Recognition of RsbW by a nanobody

A binder for this site on RsbW from Cyanobacteriota faces a mixed surface. Its helices present leucines alongside arginine, lysine and glutamate, and a polar loop lies nearby. The chemical problem is to cover the nonpolar side chains without stripping water from charged groups that find no partner in return.

Target sequence: MPLPQITPLQVPSSLDSLAKVLSWFDQLYQSFIPKSVWLRCQLALAEGFTNAVRHAHKGLSSDLQIDLEVTVLEQQVEIRIWDFGSPFDLMKQIKDLPTDIDHHSGGGRGLKLMRDIADYLSYEQEEDGRNCLLIVKQFSTDY

Starting nanobody: EVQLVESGGGVVQPGGSLRLSCVASRIDFSISLMAWYRQTPGNQRDWLATIALNSIIDYADSVKGRFTVSRDNAKNTVYLQMNSLRPEDTALYYCRDEYMDYWGQGTLVTVSS

Backbone model:
């Protein structure tokens, strides 16, 4: 496949969609990507999608759609997840996670996983009024 | 309704081993993020280990090297193998589905001579 490979998906805002999202992601795998990197990206995607459904769209209809986009480049994978929720300070929540989360009892485990996986992580409102979570994972093909 | 049922707790001497099981029902276990926690009286639950849908694992520093988490998706089961047990490992042990925020009822582990 020529690079960059940009692949969109749209699914209902429901945790029931998670299996379809992950199956779709696995179909995008390319052999030059280290398998361990791809599996970590899959986990970050699951966490980002779950966050959109459970937190950003809290109290909104499950008929609301979530747009996703995966971009595969020579040395990185980019995952974009758009939501329509009220902006919230996801980046501050991730930075404020305890270094040792042994005492954490809530959903902060997933946020820690995204922080630990991503080389770049952002959540910003775009010109069309949607919020975009961007997860970027870089890798090297020569190691 | 979703159920998480832990088992395998009991009394063991220091240095001993136990294997805990957590059987899940009525969830899509294959895409779950499963975790183990423990709790002593008067304290909040402490995270121990997490195992993702693709078997990526993370451990708390306090148990790394002694505890091993694994999953068997065919049996809807997550396991916690506990080795080199110490008296401070005495606690009520819980499994949790992190995505769906379901908890089991817990299984008691007592480490004493």
């Amino acid at each position: 496949m020529p690079l960059p490979q940009i692949t969109p998906l749209q699914v209902p805002s429901s945790l029931d969609s998670l299996a379809k999202v992950l199956s779709w992601f696995d179909q995008l795998y390319q052999s030059f990507i280290p398998k361990s990197v791809w599996l970590r990206c899959q986990l970050a995607l699951a966490e980002g999608f779950t966050n959109a459904v459970r937190h950003a769209h809290k109290g909104l209809s499950s008929d609301l759609q979530i747009d996703l986009e995966v971009t595969v480049l020579e040395q990185q994978v980019e995952i974009r997840i758009w939501d329509f929720g009220s902006p919230f300070d996801l980046m501050k929540q991730i930075k404020d996670l305890p270094t040792d989360i042994d005492h954490h009892s809530g959903g902060g485990r997933g946020l820690k996983l995204m922080r630990d996986i991503a080389d770049y992580l952002s959540y910003e409102q775009e010109e069309d009024g949607r919020n975009c979570l961007l997860i970027v994972k870089q890798f090297s093909t020569d190691y | 309704e979703v159920q998480l049922v832990e088992s395998g707790g009991g009394v063991v001497q220091p240095g001993g081993s136990l294997r805990l099981s957590c059987v899940a029902s009525r969830i899509d276990f294959s895409i779950s993020l499963m975790a183990w926690y423990r709790q002593t009286p008067g304290n909040q639950r402490d995270w121990l280990a997490t195992i993702a849908l693709n078997s990526i694992i993370d451990y708390a520093d306090s148990v790394k090297g002694r505890f091993t988490v694994s999953r068997d998706n065919a049996k809807n089961t997550v396991y916690l193998q506990m080795n080199s047990l110490r008296p401070e490992d005495t606690a009520l042990y819980y499994c949790r589905d992190e995505y769906m925020d379901y908890w089991g009822q817990g299984t008691l582990v007592t480490v004493s001579s």

Residues are numbered sequentially along each chain, not by an antibody convention. Every structure described here, and every gain, loss or lack of change in binding, is computed rather than measured. Each trial alters the current lead, which at first is the starting nanobody.

Trial 1. Asp101Glu lengthens an acidic CDR3 residue that only grazes the target's Arg54. The interface after this edit is plausibly about as stable as before, and the edit is not kept. Glu101 lies against Arg54 and forms a salt bridge with it, while the binder's Ala60 meets the target's Asp102. The extra methylene supplies reach, but the cost of desolvating the charges may cancel the benefit.

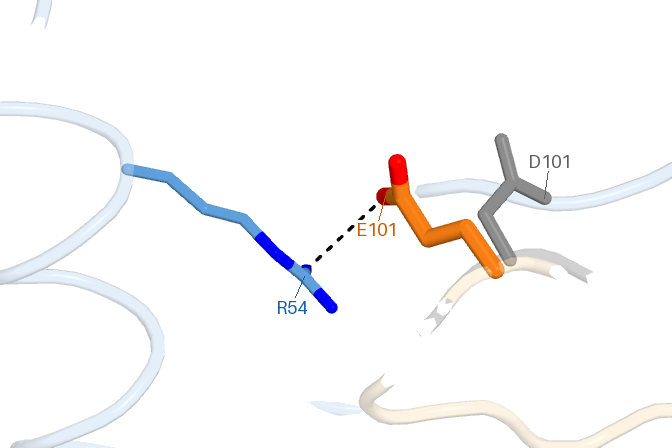
Asp101Glu beside target Arg54, with the old side chain gray, the new one orange and the target's residues blue. Here and below, any dashes link polar atoms that lie close in one sampled model; a bond that most other predictions lack is treated as absent in the text.

Trial 2. Asp28Val puts a branched, nonpolar side chain in CDR1, where the aspartate just brushes the target's Ala19. This binder should bind less avidly than the current lead. It cannot be placed reliably on the target. So slight an original contact explains little, although the loop may prefer a polar, aspartate-shaped residue here.

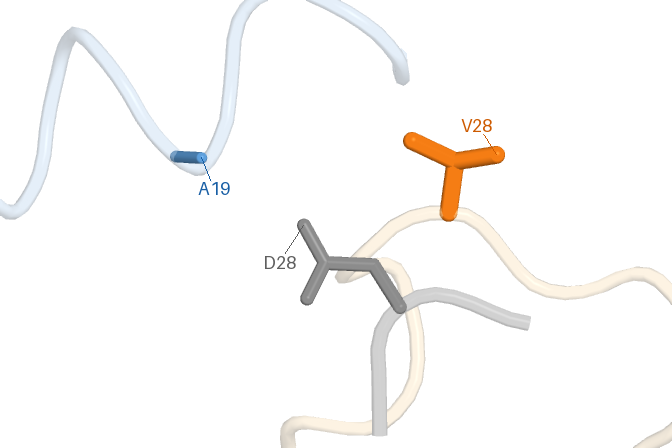
Asp28Val with target Ala19.

Trial 3. Tyr99Glu replaces a CDR3 residue that rests on the target's Leu18, Ala46, Glu47 and Thr50 and hydrogen-bonds through its backbone to Arg54. One would expect this variant to bind more weakly than the current lead. Its position on the target is uncertain. Glutamate probably cannot cover the surface that the ring does, and it would bring negative charge close to the target's Glu47.

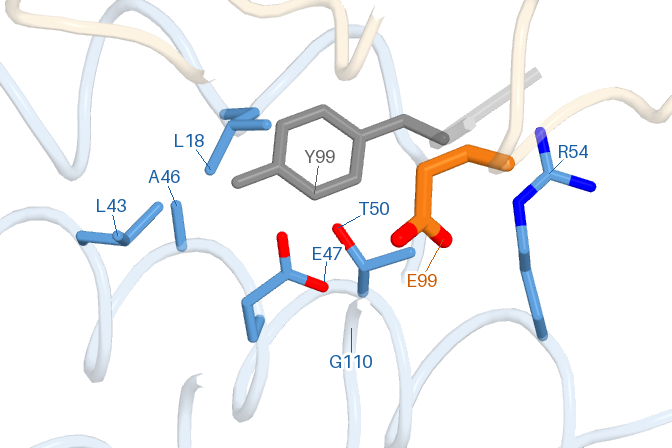
Tyr99Glu among target Leu18, Leu43, Ala46, Glu47, Thr50, Arg54 and Gly110.

Trial 4. Glu98Leu alters the neighboring CDR3 residue, which lies against the target's Arg109 and makes a backbone hydrogen bond to Arg54. Predicted binding drops. No dependable binding geometry emerges. Leucine retains the backbone groups, so the likelier loss is a carboxylate suited to these arginine-rich surroundings.

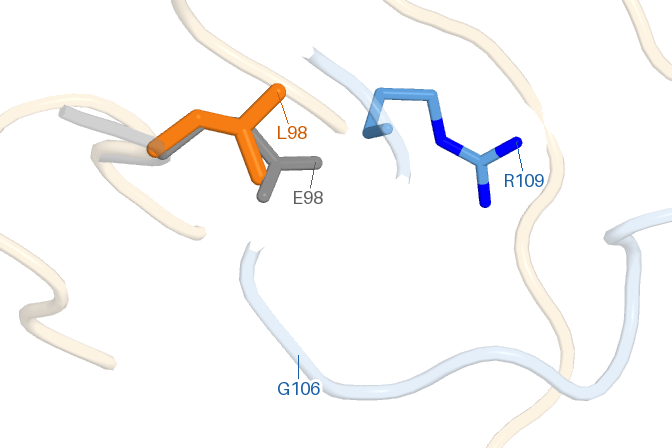
Glu98Leu, with the variant laid onto the earlier design's pose, near target Gly106 and Arg109.

Trial 5. Asn54Val changes a CDR2 residue that touches the target's Leu39 and hydrogen-bonds to its backbone. Placed in the current lead, the edit shifts predicted binding unfavorably. The model leaves the new contacts unresolved. Valine is similar in size, but its side chain cannot form a hydrogen bond, which may account for the loss.

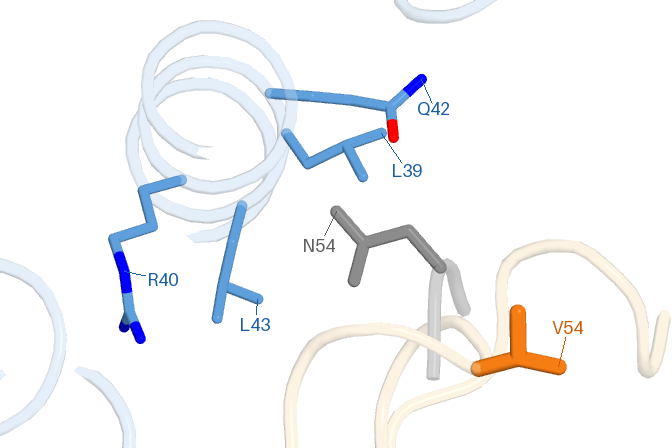
Asn54Val, overlaid on the earlier design's pose, with target Leu39, Arg40, Gln42 and Leu43.

Trial 6. Asn54Trp puts a large aromatic group in place of the same asparagine, the partner of the target's Leu39. The resulting interface is plausibly less stable. Again the complex has no trustworthy arrangement. Tryptophan has a hydrogen-bond donor, but on a bulky, rigid ring. Together with the valine result, this suggests that the position needs a compact, well-placed polar group.

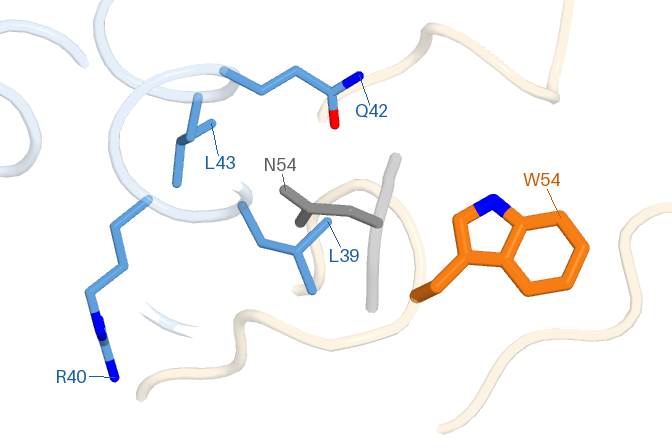
Asn54Trp, overlaid on the earlier design's pose, with target Leu39, Arg40, Gln42 and Leu43.

Trial 7. Ile31Glu introduces a charge in CDR1, where isoleucine sits against the target's Leu18, Ala19 and Leu22. The edited binder should bind less avidly than the current lead. How it would dock is unclear. This nonpolar patch offers a carboxylate nothing to replace its water, a likely source of the penalty.

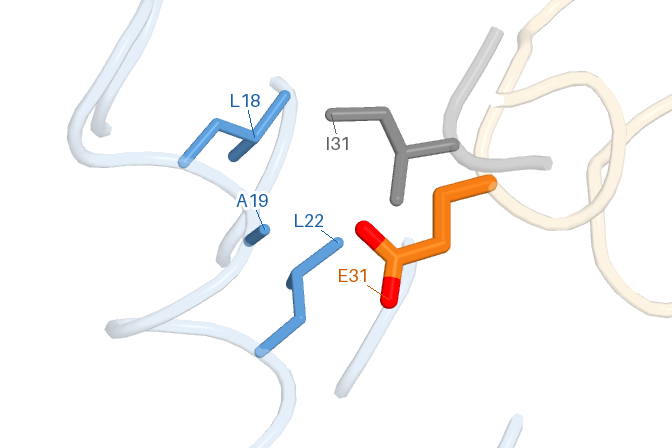
Ile31Glu facing target Leu18, Ala19 and Leu22.

Trial 8. Asp28Asn exchanges acid for amide at the position that skims the target's Ala19. One would expect this variant to bind more tightly, and it becomes the current lead. Asn28 remains only marginally in contact with Ala19, while the binder's Tyr37 now meets the target's Gly106. The local contacts do not explain the gain. Unlike valine, asparagine removes the charge while preserving shape and polarity, which may suit the loop.

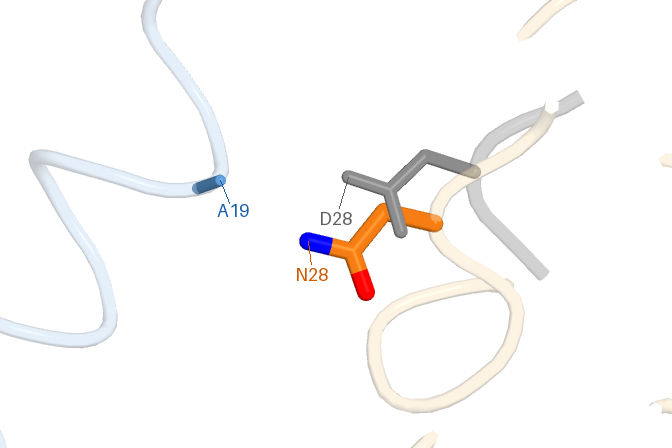
Asp28Asn with target Ala19.

Trial 9. Ile56Val removes one carbon from a CDR2 side chain that leans on the target's Arg40 and Leu43. Given this edit, predicted binding falls. Val56 keeps no consistent contact with the target. The binder also loses the contacts of Ile31 with target Leu18 and of Leu33 with target Leu113, along with the hydrogen bond from its Asn54 to target Leu39. Isoleucine's reach apparently helps seat the surrounding interface.

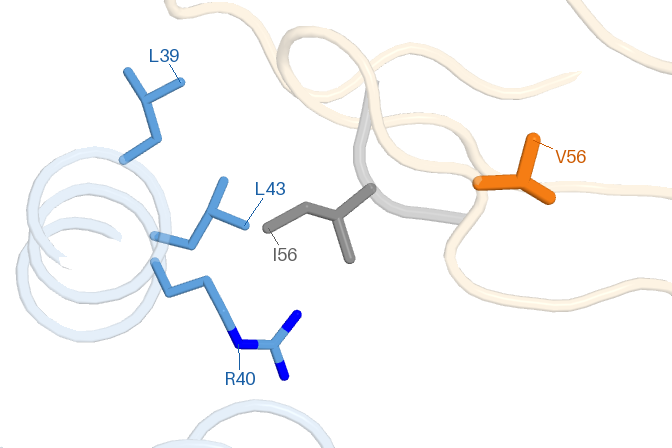
Ile56Val near target Leu39, Arg40 and Leu43.

Trial 10. Leu53Val shortens a CDR2 residue that, in the current lead, lies against the target's Gln42 and Leu43. The edit shifts predicted binding sharply for the worse. No reliable complex is obtained. Valine is nonpolar too, but it branches nearer the backbone and probably falls short of the target helix.

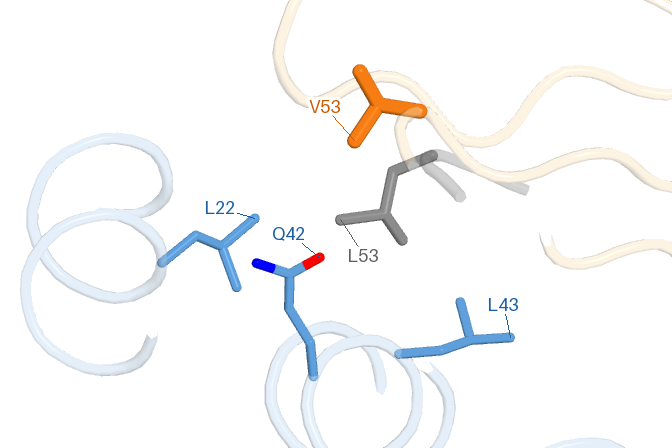
Leu53Val with target Leu22, Gln42 and Leu43.

Trial 11. Ile31Phe/Asp58Leu enlarges the residue on the target's Leu18, Ala19 and Leu22 and replaces a CDR2 aspartate that forms a salt bridge with the target's Lys112. The interface after these edits is plausibly less stable. Phe31 retains Ala19 and Leu22 but not Leu18, and Leu58 trades the salt bridge for contact with target Leu113. The binder's Tyr37 leaves target Gly106 and hydrogen-bonds to target Arg109, which also gains a salt bridge with the binder's Glu98 but lies near the like charge of the binder's Arg96. A poorly fitting ring, the lost ion pair or this repulsion could be responsible, and the edits cannot be judged separately.

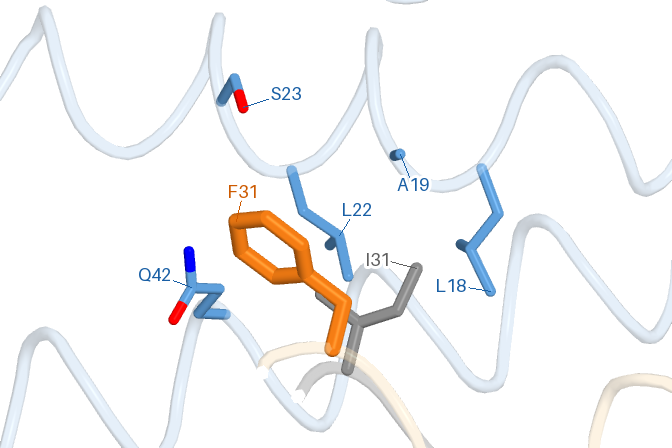
Ile31Phe, one edit of the pair, with target Leu18, Ala19, Leu22, Ser23 and Gln42.

Trial 12. Leu33Ser places a small polar residue in CDR1, where leucine touches the target's Leu113. This binder should bind about as avidly as the current lead, which stays unchanged. Ser33 has no persistent target contact. The binder's Tyr37 and Asp58 lose their respective partners, target Gly106 and Lys112, while its Asp61 gains a backbone hydrogen bond to target Asp102. The leucine contact seems dispensable, or else the rearrangement compensates for it.

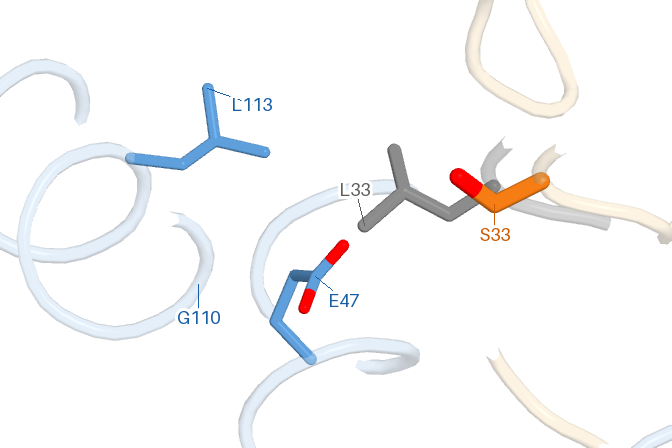
Leu33Ser near target Glu47, Gly110 and Leu113.

Trial 13. Asn54Ser/Ile56Glu changes both the asparagine bonded to the backbone of target Leu39 and the isoleucine resting on target Arg40 and Leu43. One would expect this variant to bind far more weakly than the current lead. Its placement is too uncertain to assign contacts. Serine may be too short for the hydrogen bond, and glutamate may sit badly against Leu43, but neither edit is tested alone.

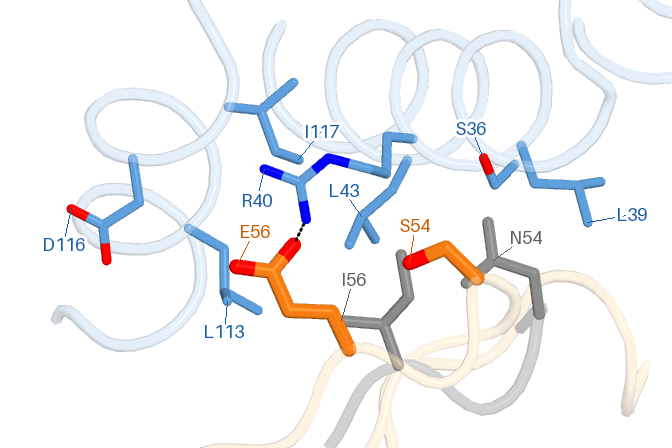
Asn54Ser/Ile56Glu with target Ser36, Leu39, Arg40, Leu43, Leu113, Asp116 and Ile117.

Trial 14. Ile31Ala leaves only a methyl group where isoleucine covers the target's Leu18, Ala19 and Leu22. Predicted binding drops steeply. The model settles on no credible docking arrangement. Alanine adds no charge, so the probable cause is too little bulk to cover the patch.

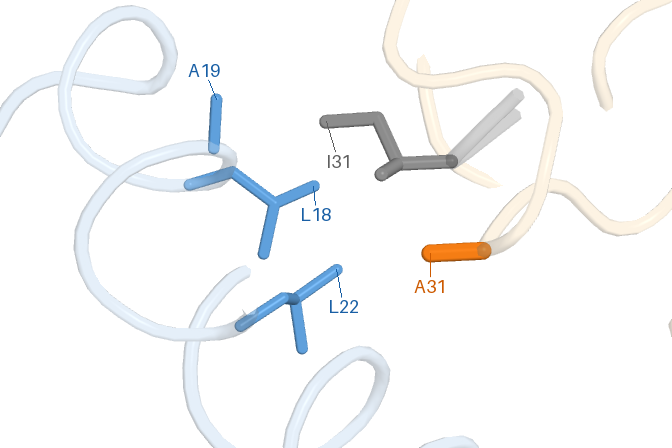
Ile31Ala facing target Leu18, Ala19 and Leu22.

Trial 15. Leu53Phe substitutes an aromatic ring for the leucine on the target's Gln42 and Leu43. The edit shifts predicted binding favorably and is carried into the current lead. Phe53 keeps those contacts and extends to target Leu22 and Ala46. The binder's Ile56 picks up target Leu39, although its Tyr37 parts from target Gly106. Read beside the valine result, this suggests a nonpolar space that rewards fuller occupation.

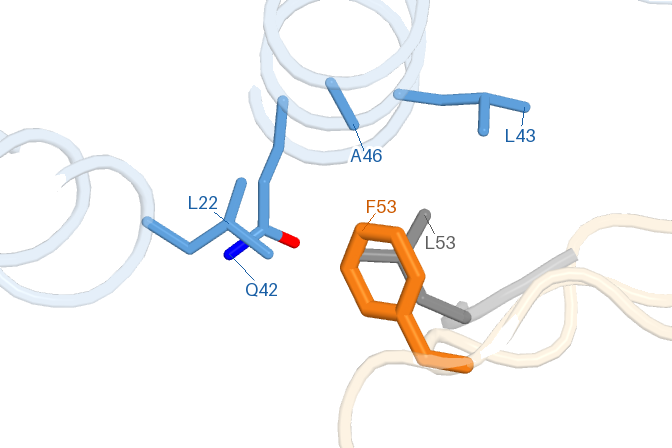
Leu53Phe among target Leu22, Gln42, Leu43 and Ala46.

Trial 16. Ile31Thr/Asp101Glu changes the residue on the target's Leu18, Ala19 and Leu22 and lengthens the aspartate at the fringe of target Arg54. The interface after these edits is plausibly more stable, and both are kept. Thr31 preserves isoleucine's contacts, while Glu101 forms a salt bridge with Arg54 and a hydrogen bond to target His55. The binder's Asp58 loses target Lys112, and its Met100 loses target Leu15. Threonine shares isoleucine's beta branch, which may provide a fit that alanine, glutamate and phenylalanine lack. Asp101Glu alone is roughly neutral in an earlier background, so the gain cannot safely be credited to either edit.

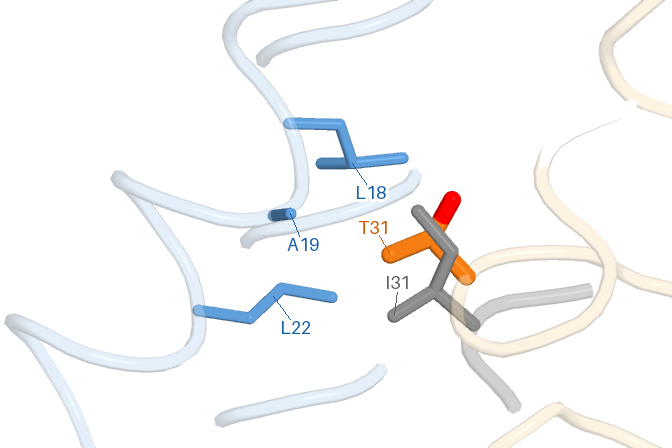
Ile31Thr, one edit of the pair, against target Leu18, Ala19 and Leu22.

The best design overall carries Asp28Asn/Ile31Thr/Leu53Phe/Asp101Glu. It is predicted to bind far better than the starting nanobody, and its interface is modelled with confidence.

Final nanobody: EVQLVESGGGVVQPGGSLRLSCVASRINFSTSLMAWYRQTPGNQRDWLATIAFNSIIDYADSVKGRFTVSRDNAKNTVYLQMNSLRPEDTALYYCRDEYMEYWGQGTLVTVSS

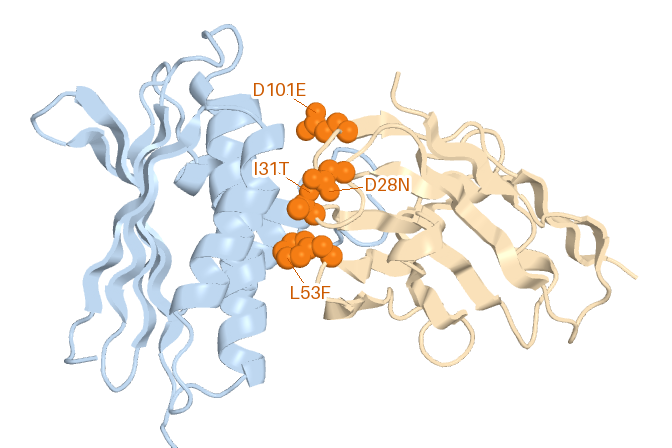
The final complex, with the target pale blue, the binder pale orange and the side chains that differ from the start shown as orange spheres.

For this target, the predictions favor close coverage of the helical surface around Leu18, Leu22, Leu43 and Ala46. On the binder, that means a large nonpolar residue such as phenylalanine at 53, tyrosine at 99, the full reach of isoleucine at 56, and a medium-sized, beta-branched residue at 31. They also favor specific polar partners: the binder's Asn54 for the backbone of target Leu39, and its Glu98 beside target Arg109. The binder's Glu101 pairs with target Arg54 and His55, though its separate benefit is unproven, and asparagine is preferred at the peripheral position 28. The binder's Leu33 and the salt bridge from its Asp58 appear less essential. The changes to avoid are shortening 53 or 56, reducing 31 to alanine, placing carboxylates at 31 or 99, and making 28, 54 or 98 hydrophobic.